Nanobody design against a Microbacterium N-acetyltransferase domain-containing protein

Target sequence: MPAGSPDCARSPTRVPAAPGAPERTYPVGVTELRFTNEADASRYTLYRGDDLVGVLDYRDDGRTVAMTRAYTVPTFRGHGYAGDLVSRAVGELEQRGDRGVIPVCWYVADWFEANPAHRGLLKRTA

Starting nanobody, numbered sequentially along the chain: QVQLVESGGGLVQVGGSLRLSCVVSGSISSMPLMGWYRQAPGKRREMVADIYAFDITDYAGSVKGRFTISRDNAKKTSYLQMNNVKPEDTGVYYCRLERRGDYWGQGTQVTVSS

Structure prediction before any mutation:
């Protein structure tokens, strides 16, 4: 079978923390998160300290950012980090005001369904 | 379980028109990425058209201006309107859906005759 399909989701269904495991810190929105646009690699990244949390791959043609793949590192799944990463990427593009967004990845599409205030970015896809 | 069934293929004369349909059945809440791909004998399967969430569309350069992808979410159906067809449009046309997985139909043959 062909492997040419966009690879959108490595974000599995949310999994609860194992019973009895030491409670990990849940740093959603905390100061230790580092959000970066790695333009040379065409991806947004989210780090917690030195740990990679997730990646949002894109293609940028100078007018439109096609968000092609959302991936959350398995140990960080179920904590809202994929949504946080998309939210931060969208916010940066809104601040710049020079790009539209194509939600190629199903997760990003779902995010825009859930966040209608941000759909103005989709109108800039011409 | 999700199934995609294409219909509407067949023989069409050069310059003619044909409309392909793809009905999605099974347990799926939305169809955020649907597409049409085609494969000619001896060639790799190639993208023809994609329709993303919010009806944003994209086309292969060879079909732009001649083909139109559309969708009816109430009927769970994707369409490919093929106008002004050319011999190079001959092939098996496959419907594709991406939602937590990659789903393909079995294909429908389109043959453009001169």
């Amino acid at each position: 079978m062909p492997a040419g399909s966009p690879d959108c989701a490595r974000s599995p269904t949310r999994v609860p923390a194992a019973p009895g495991a030491p409670e990990r810190t849940y740093p959603v929105g905390v100061t230790e998160l580092r959000f970066t646009n790695e333009a040379d690699a065409s991806r947004y990244t989210l780090y917690r300290g030195d740990d990679l949390v997730g990646v949002l791959d894109y293609r940028d043609d100078g007018r439109t950012v096609a968000m092609t793949r959302a991936y959350t590192v398995p140990t960080f799944r179920g904590h809202g980090y994929a949504g946080d990463l998309v939210s931060r990427a969208v916010g940066e593009l809104e601040q710049r005001g020079d790009r539209g967004v194509i939600p190629v990845c199903w997760y990003v599409a779902d995010w825009f369904e859930a966040n209608p205030a941000h759909r103005g970015l989709l109108k800039r896809t011409a | 379980q999700v199934q995609l069934v294409e219909s509407g293929g067949g023989l069409v004369q050069v310059g003619g028109s044909l409309r392909l349909s793809c009905v999605v059945s099974g347990s799926i809440s939305s169809m955020p990425l649907m597409g049409w791909y085609r494969q000619a004998p001896g060639k790799r399967r190639e993208m023809v058209a994609d329709i993303y969430a919010f009806d944003i569309t994209d086309y292969a350069g060879s079909v732009k201006g001649r083909f139109t992808i559309s969708r009816d979410n109430a009927k769970k159906t994707s369409y490919l309107q093929m106008n002004n067809v050319k011999p190079e449009d001959t092939g098996v046309y496959y419907c594709r859906l991406e939602r937590r997985g990659d789903y393909w139909g079995q294909g429908t043959q389109v043959t453009v005759s001169s």

All structures and binding effects here come from computation, not measurement.

Round 1. For this binder, F54Y with R100I is predicted to hinder binding severely. In the starting design, F54 in CDR2 rests against target P103, F112, E113, R119 and L122, while R100 in CDR3 lies against target W106. The variant cannot be placed reliably. A hydroxyl may be awkward among the partly nonpolar surroundings of F54, but either mutation could be responsible.

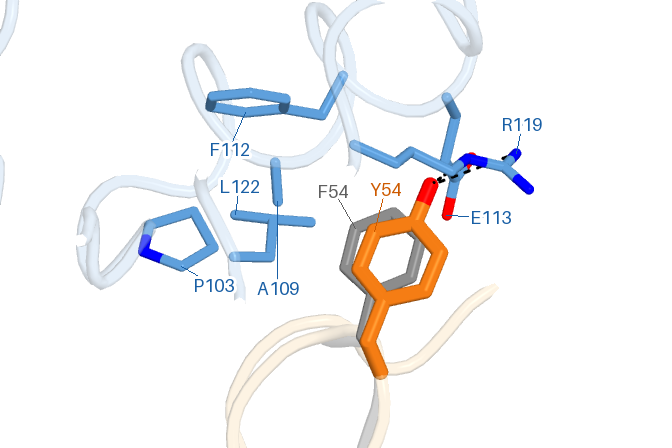
F54Y near target P103, F112 and E113, with the old side chain gray, the new one orange and target residues blue. Only one of the repeated predictions is pictured each time, with dashes for its possible hydrogen bonds; the text counts only contacts that most of the models share.

Round 2. Introduce R100S and D102S, both in CDR3, and what you get is a predicted decline in binding. S100 only grazes target W106, probably because serine lacks the reach that lets arginine lie along an indole ring. Binder position 102, previously without a stable partner, gains just a faint contact with target A3 and G4.

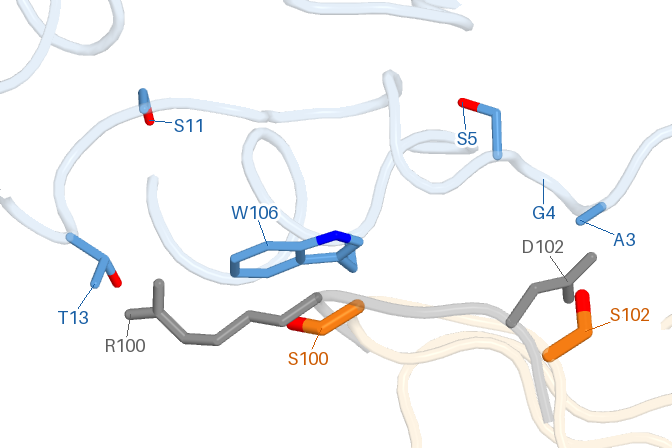
R100S and D102S with target A3, G4 and W106.

Round 3. Once Y52K and R99E are introduced, the modelled interaction weakens sharply. Y52 in CDR2 normally covers target I102 and V104, and R99 in CDR3 leans on target W106 while forming a salt bridge with D110. No dependable complex emerges. Lysine would bring charge to a hydrophobic patch, and glutamate would face another acid.

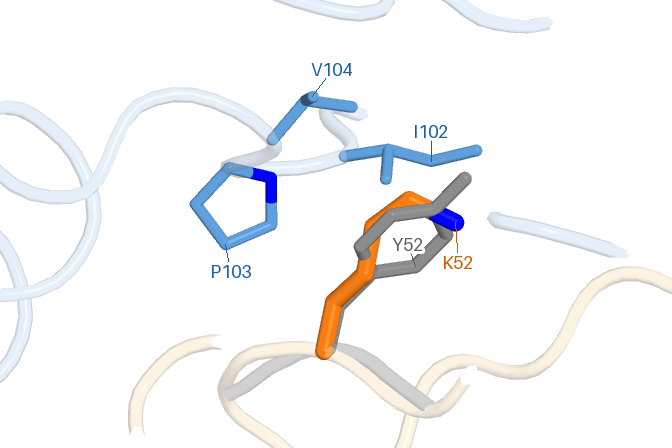
Y52K, overlaid on the earlier pose, beside target I102, P103 and V104.

Round 4. Predicted binding strength for the F54R, R100N variant is far lower than for the best design so far. Its position on the target is uncertain. Arginine replaces the ring at 54 with a positive charge near target R119, and asparagine offers target W106 a shorter side chain, so both mutations are plausible liabilities.

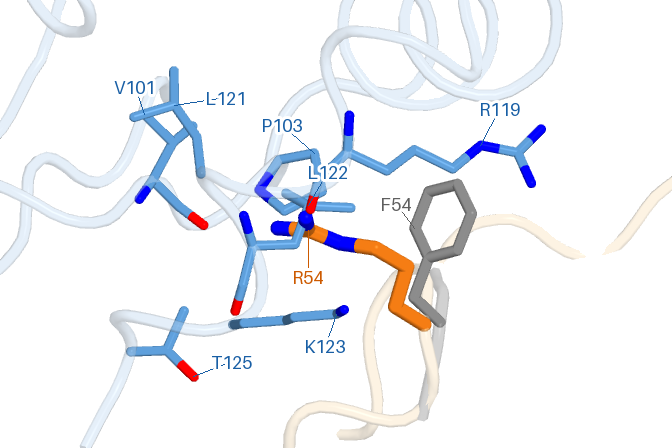
F54R, overlaid on the earlier pose, near target P103, R119 and L122.

Round 5. L33F together with F54W is expected to hinder binding greatly. L33 in CDR1 only brushes target V104, whereas F54 is already well surrounded. Both side chains grow, and crowding could explain why no convincing binding mode appears.

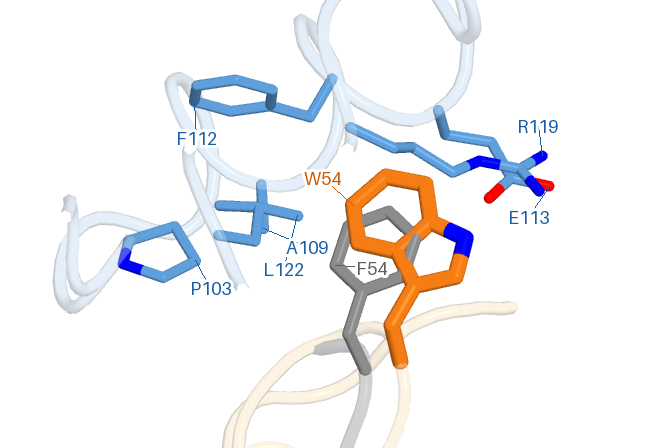
F54W among target P103, F112, E113, R119 and L122.

Round 6. Introduce F54Y with R99W and the result is a steep fall in computed binding. Tryptophan could in principle stack on target W106, but it is bulky and cannot keep the salt bridge to D110. With no trustworthy structure and position 54 also changed, its own effect is unresolved.

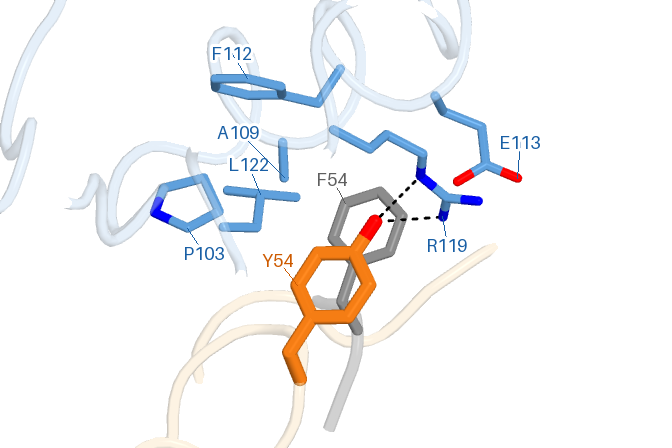
F54Y beside target P103, F112, E113 and R119.

Round 7. With P32A and F54Y in place, the predicted interaction weakens greatly. P32 in CDR1 sits against target W106, and alanine gives up both its ring and its backbone restraint. The variant finds no well-defined placement. This repeated failure of F54Y variants casts suspicion on the tyrosine without isolating it.

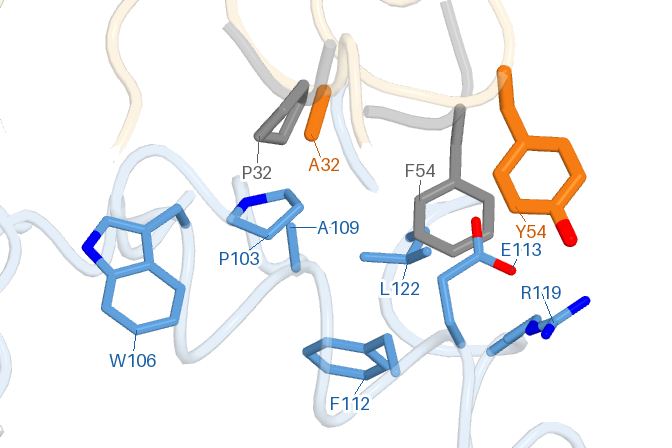
F54Y and P32A, overlaid on the earlier pose, with target W106, F112 and E113.

Round 8. Computed binding for the L33W, F54R variant falls far below that of the best design so far. Tryptophan may be too large for the space beside target V104, and arginine again removes the ring that meets target F112 and L122. The model is too uncertain to show new contacts.

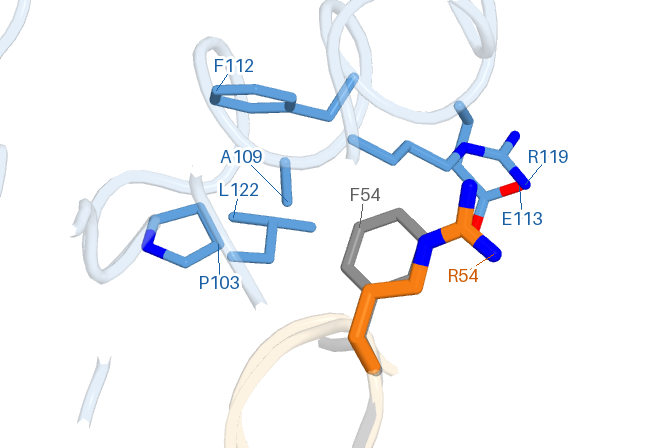
F54R, overlaid on the earlier pose, near target F112, R119 and L122.

Round 9. For this binder, I56W plus E98I is predicted to be very harmful. I56 in CDR2 makes a hydrophobic contact with target I102, and E98 in CDR3 skims target P6, D7, C8 and W106. No reliable arrangement is found. The tryptophan may be oversized, or the glutamate may matter more than its light contacts suggest.

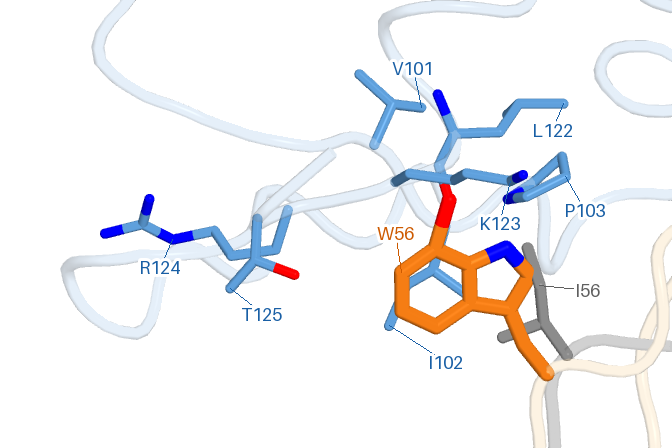
I56W beside target V101, I102 and P103.

Round 10. Introduce Y52V, A53L and D102N and you get a large decline in expected binding. Valine offers target I102 and V104 less surface than tyrosine, while leucine adds bulk where A53 in CDR2 just reaches target P103 and A109. Binder D102 has no stable contact to lose, making the CDR2 mutations the likelier reason the complex is poorly defined.

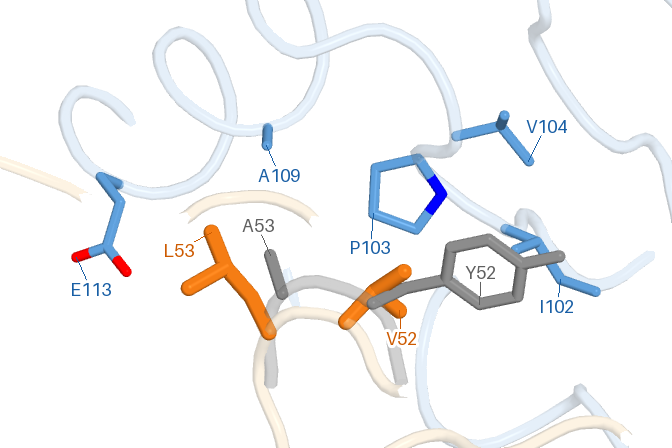
A53L and Y52V, overlaid on the earlier pose, with target I102, P103, V104 and A109.

Round 11. Once F54Y and E98D are introduced, the computed interaction weakens drastically. Both are conservative: one adds a hydroxyl near target F112 and E113, and the other shortens the acid near target C8 and W106. Even so, the variant has no credible placement, which suggests that exact shape matters at one or both positions.

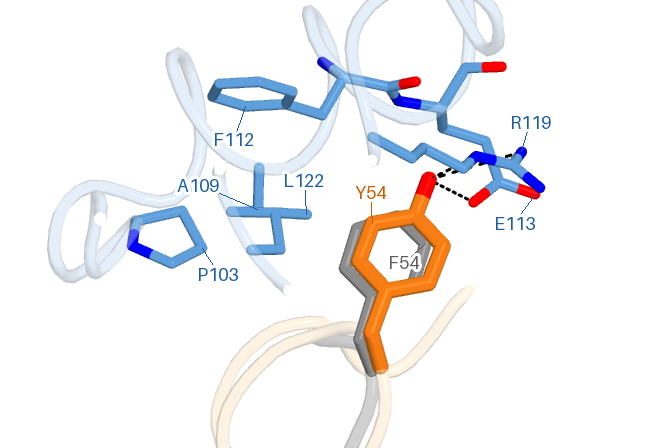
F54Y with target F112, E113, R119 and L122.

Round 12. Binding for the S30L, R96E variant is predicted to be much weaker than for the best design so far. S30 in CDR1 hardly meets target D110, and R96 in CDR3 has no regular target partner, so the contacts do not explain the uncertain complex. The charge reversal might disturb the nanobody's own loop.

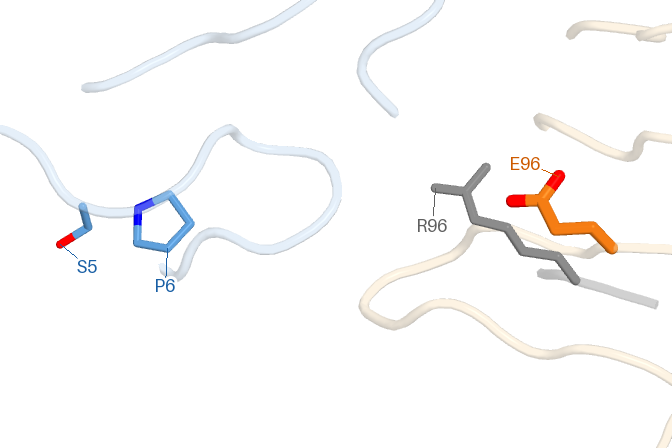
R96E with target S5 and P6.

Round 13. Together, L33I, E98R and D102F hinder predicted binding severely. They put a branch near the backbone beside target V104, reverse the charge beside target D7, and add a hydrophobic ring at a position with no lasting contact. No usable structure distinguishes these effects, but pairing an arginine with target D7 is not enough to rescue the set.

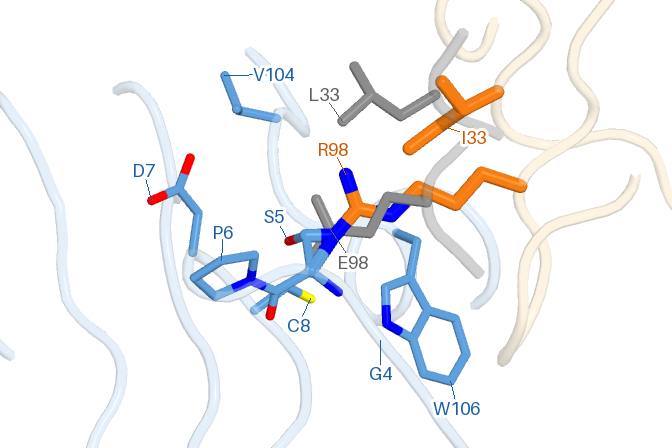
E98R and L33I near target D7, C8, V104 and W106.

Round 14. Introduce M31L, P32A and L33M and what you get is an improvement in predicted binding. None of the new CDR1 residues holds a steady contact, and both the contact of P32 with target W106 and the light touch of L33 on target V104 disappear. The contacts therefore do not explain the gain, though removing proline may let the loop settle differently. All three mutations carry forward.

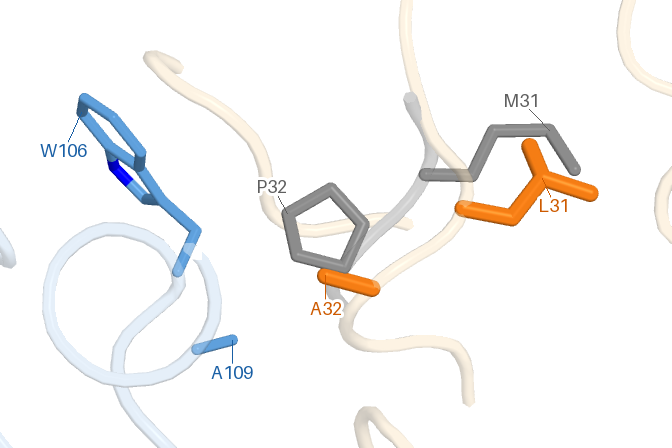
P32A and M31L with target W106 and A109.

Round 15. Once A53I, I56V and E98M are introduced, the modelled interaction weakens sharply. In the best design so far, I56 lies against target I102, P103 and K123, and E98 against target P6. Valine trims the first contact surface, methionine removes the charge at 98, and isoleucine may crowd target P103 and A109 at position 53. The variant cannot be positioned with confidence.

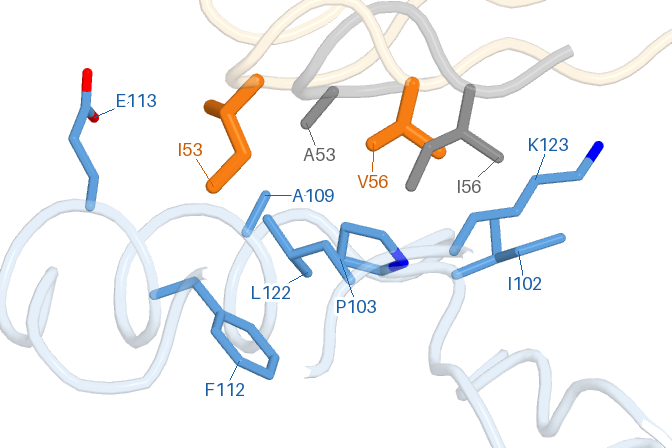
I56V and A53I with target I102, P103, A109 and K123.

Round 16. Predicted binding strength for the F54Y, I56Y variant is lower than for the best design so far. The nanobody shifts on the target. Y54 hydrogen-bonds to target E113 and contacts P103 and L122, but loses the packing that F54 has against F112, E113 and R119. Y56 keeps target I102 and P103 but not K123, and binder Y52 leaves I102. Elsewhere, binder M33 reaches target C105, and binder E98 meets target C8 and hydrogen-bonds to the A9 backbone. These additions apparently fail to repay the lost CDR2 packing.

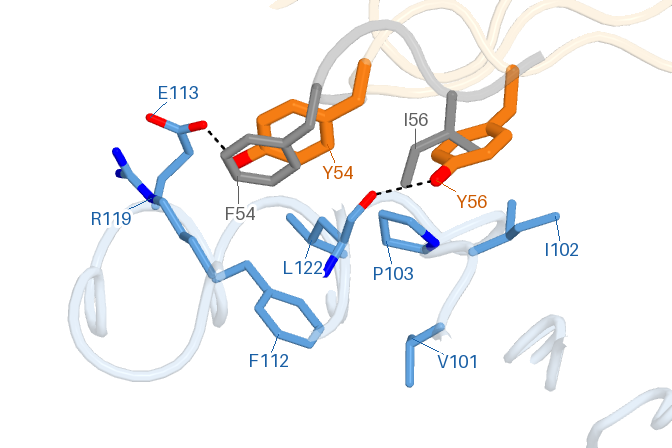
F54Y and I56Y with target I102, P103, E113 and L122.

Round 17. For this binder, A53Y, F54H and E98N are expected to hinder binding greatly. Tyrosine is far larger than the alanine beside target P103 and A109, histidine offers target F112 and L122 a smaller, more polar ring, and asparagine shortens the side chain that meets target P6. Any of these could account for the lack of a reliable complex.

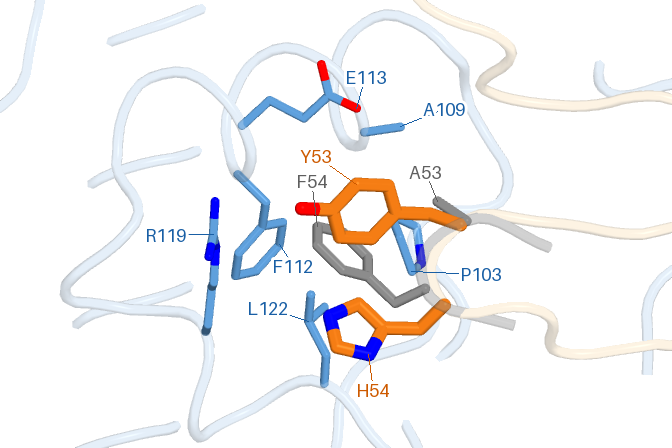
F54H and A53Y with target P103, A109, F112 and L122.

Round 18. Introduce L31M and D58E and you get a rise in computed binding. The restored methionine rests against target E113, where L31 has no stable partner. In CDR2, E58 forms a salt bridge with target R59 and contacts target I102, neither of which D58 does. The extra methylene probably brings the acid within reach. Both mutations are kept, and their shares of the gain are unknown.

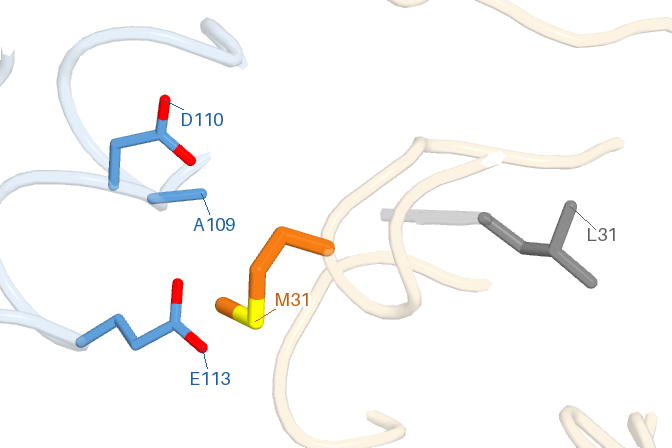
L31M, with the old binder overlaid on the new pose, beside target A109, D110 and E113.

Round 19. Once M33S and R99Y are introduced, the predicted interaction strengthens. S33 hydrogen-bonds to the backbone of target V104, where M33 has no steady contact. Y99 keeps the contact with target W106 and exchanges the D110 salt bridge for packing and a hydrogen bond, so its ring and hydroxyl appear to serve both neighbors. Binder M31 also gains target D110 and binder E98 gains target W106, while E58 loses its contact with target I102. Both mutations are retained.

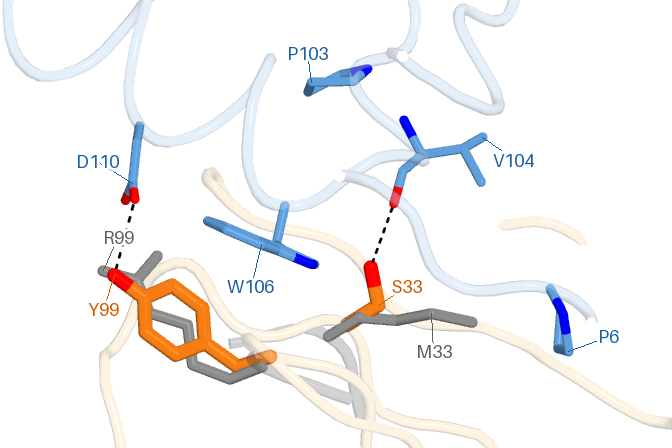
R99Y and M33S with target V104, W106 and D110.

The round 19 design is the best overall, with a confidently modelled interface and far better predicted binding than the start. It carries P32A, M33S at the original L33, D58E and R99Y.

Final sequence: QVQLVESGGGLVQVGGSLRLSCVVSGSISSMASMGWYRQAPGKRREMVADIYAFDITEYAGSVKGRFTISRDNAKKTSYLQMNNVKPEDTGVYYCRLEYRGDYWGQGTQVTVSS

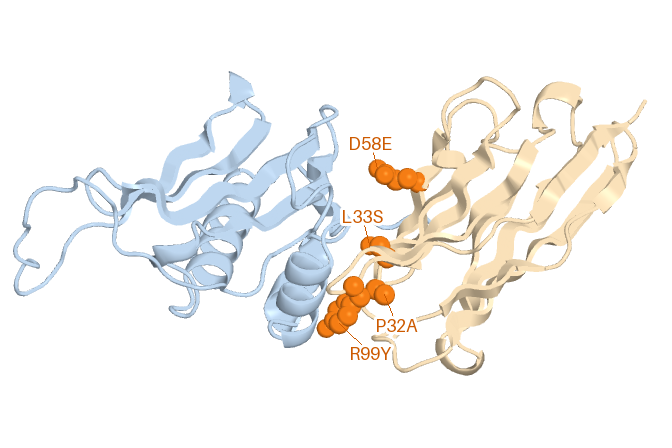
The final complex, with the target pale blue, the binder pale orange and side chains that differ from the start as orange spheres.

The predictions favor a largely hydrophobic CDR2 face: binder Y52 and I56 over the target strand and loop from I102 to V104, and phenylalanine at 54 against target P103, F112, E113, R119 and L122. Beside this, they favor an acid at 58 long enough to reach target R59. Around the target helix bearing W106 and D110, they favor a tyrosine at binder 99 that both packs and hydrogen-bonds, flanked by the long side chains of E98 and R100. In CDR1, they favor a flexible methionine at 31 along target A109, D110 and E113, alanine at 32, and a small polar residue at 33 to meet the target V104 backbone.

The predictions argue against replacing binder Y52, F54, I56, E98 or R100, enlarging A53, putting an aromatic ring at 33, or placing an acid at 99 opposite target D110. Every round combines mutations, so these preferences are inferred from groups of changes, with the most repeated evidence behind keeping F54.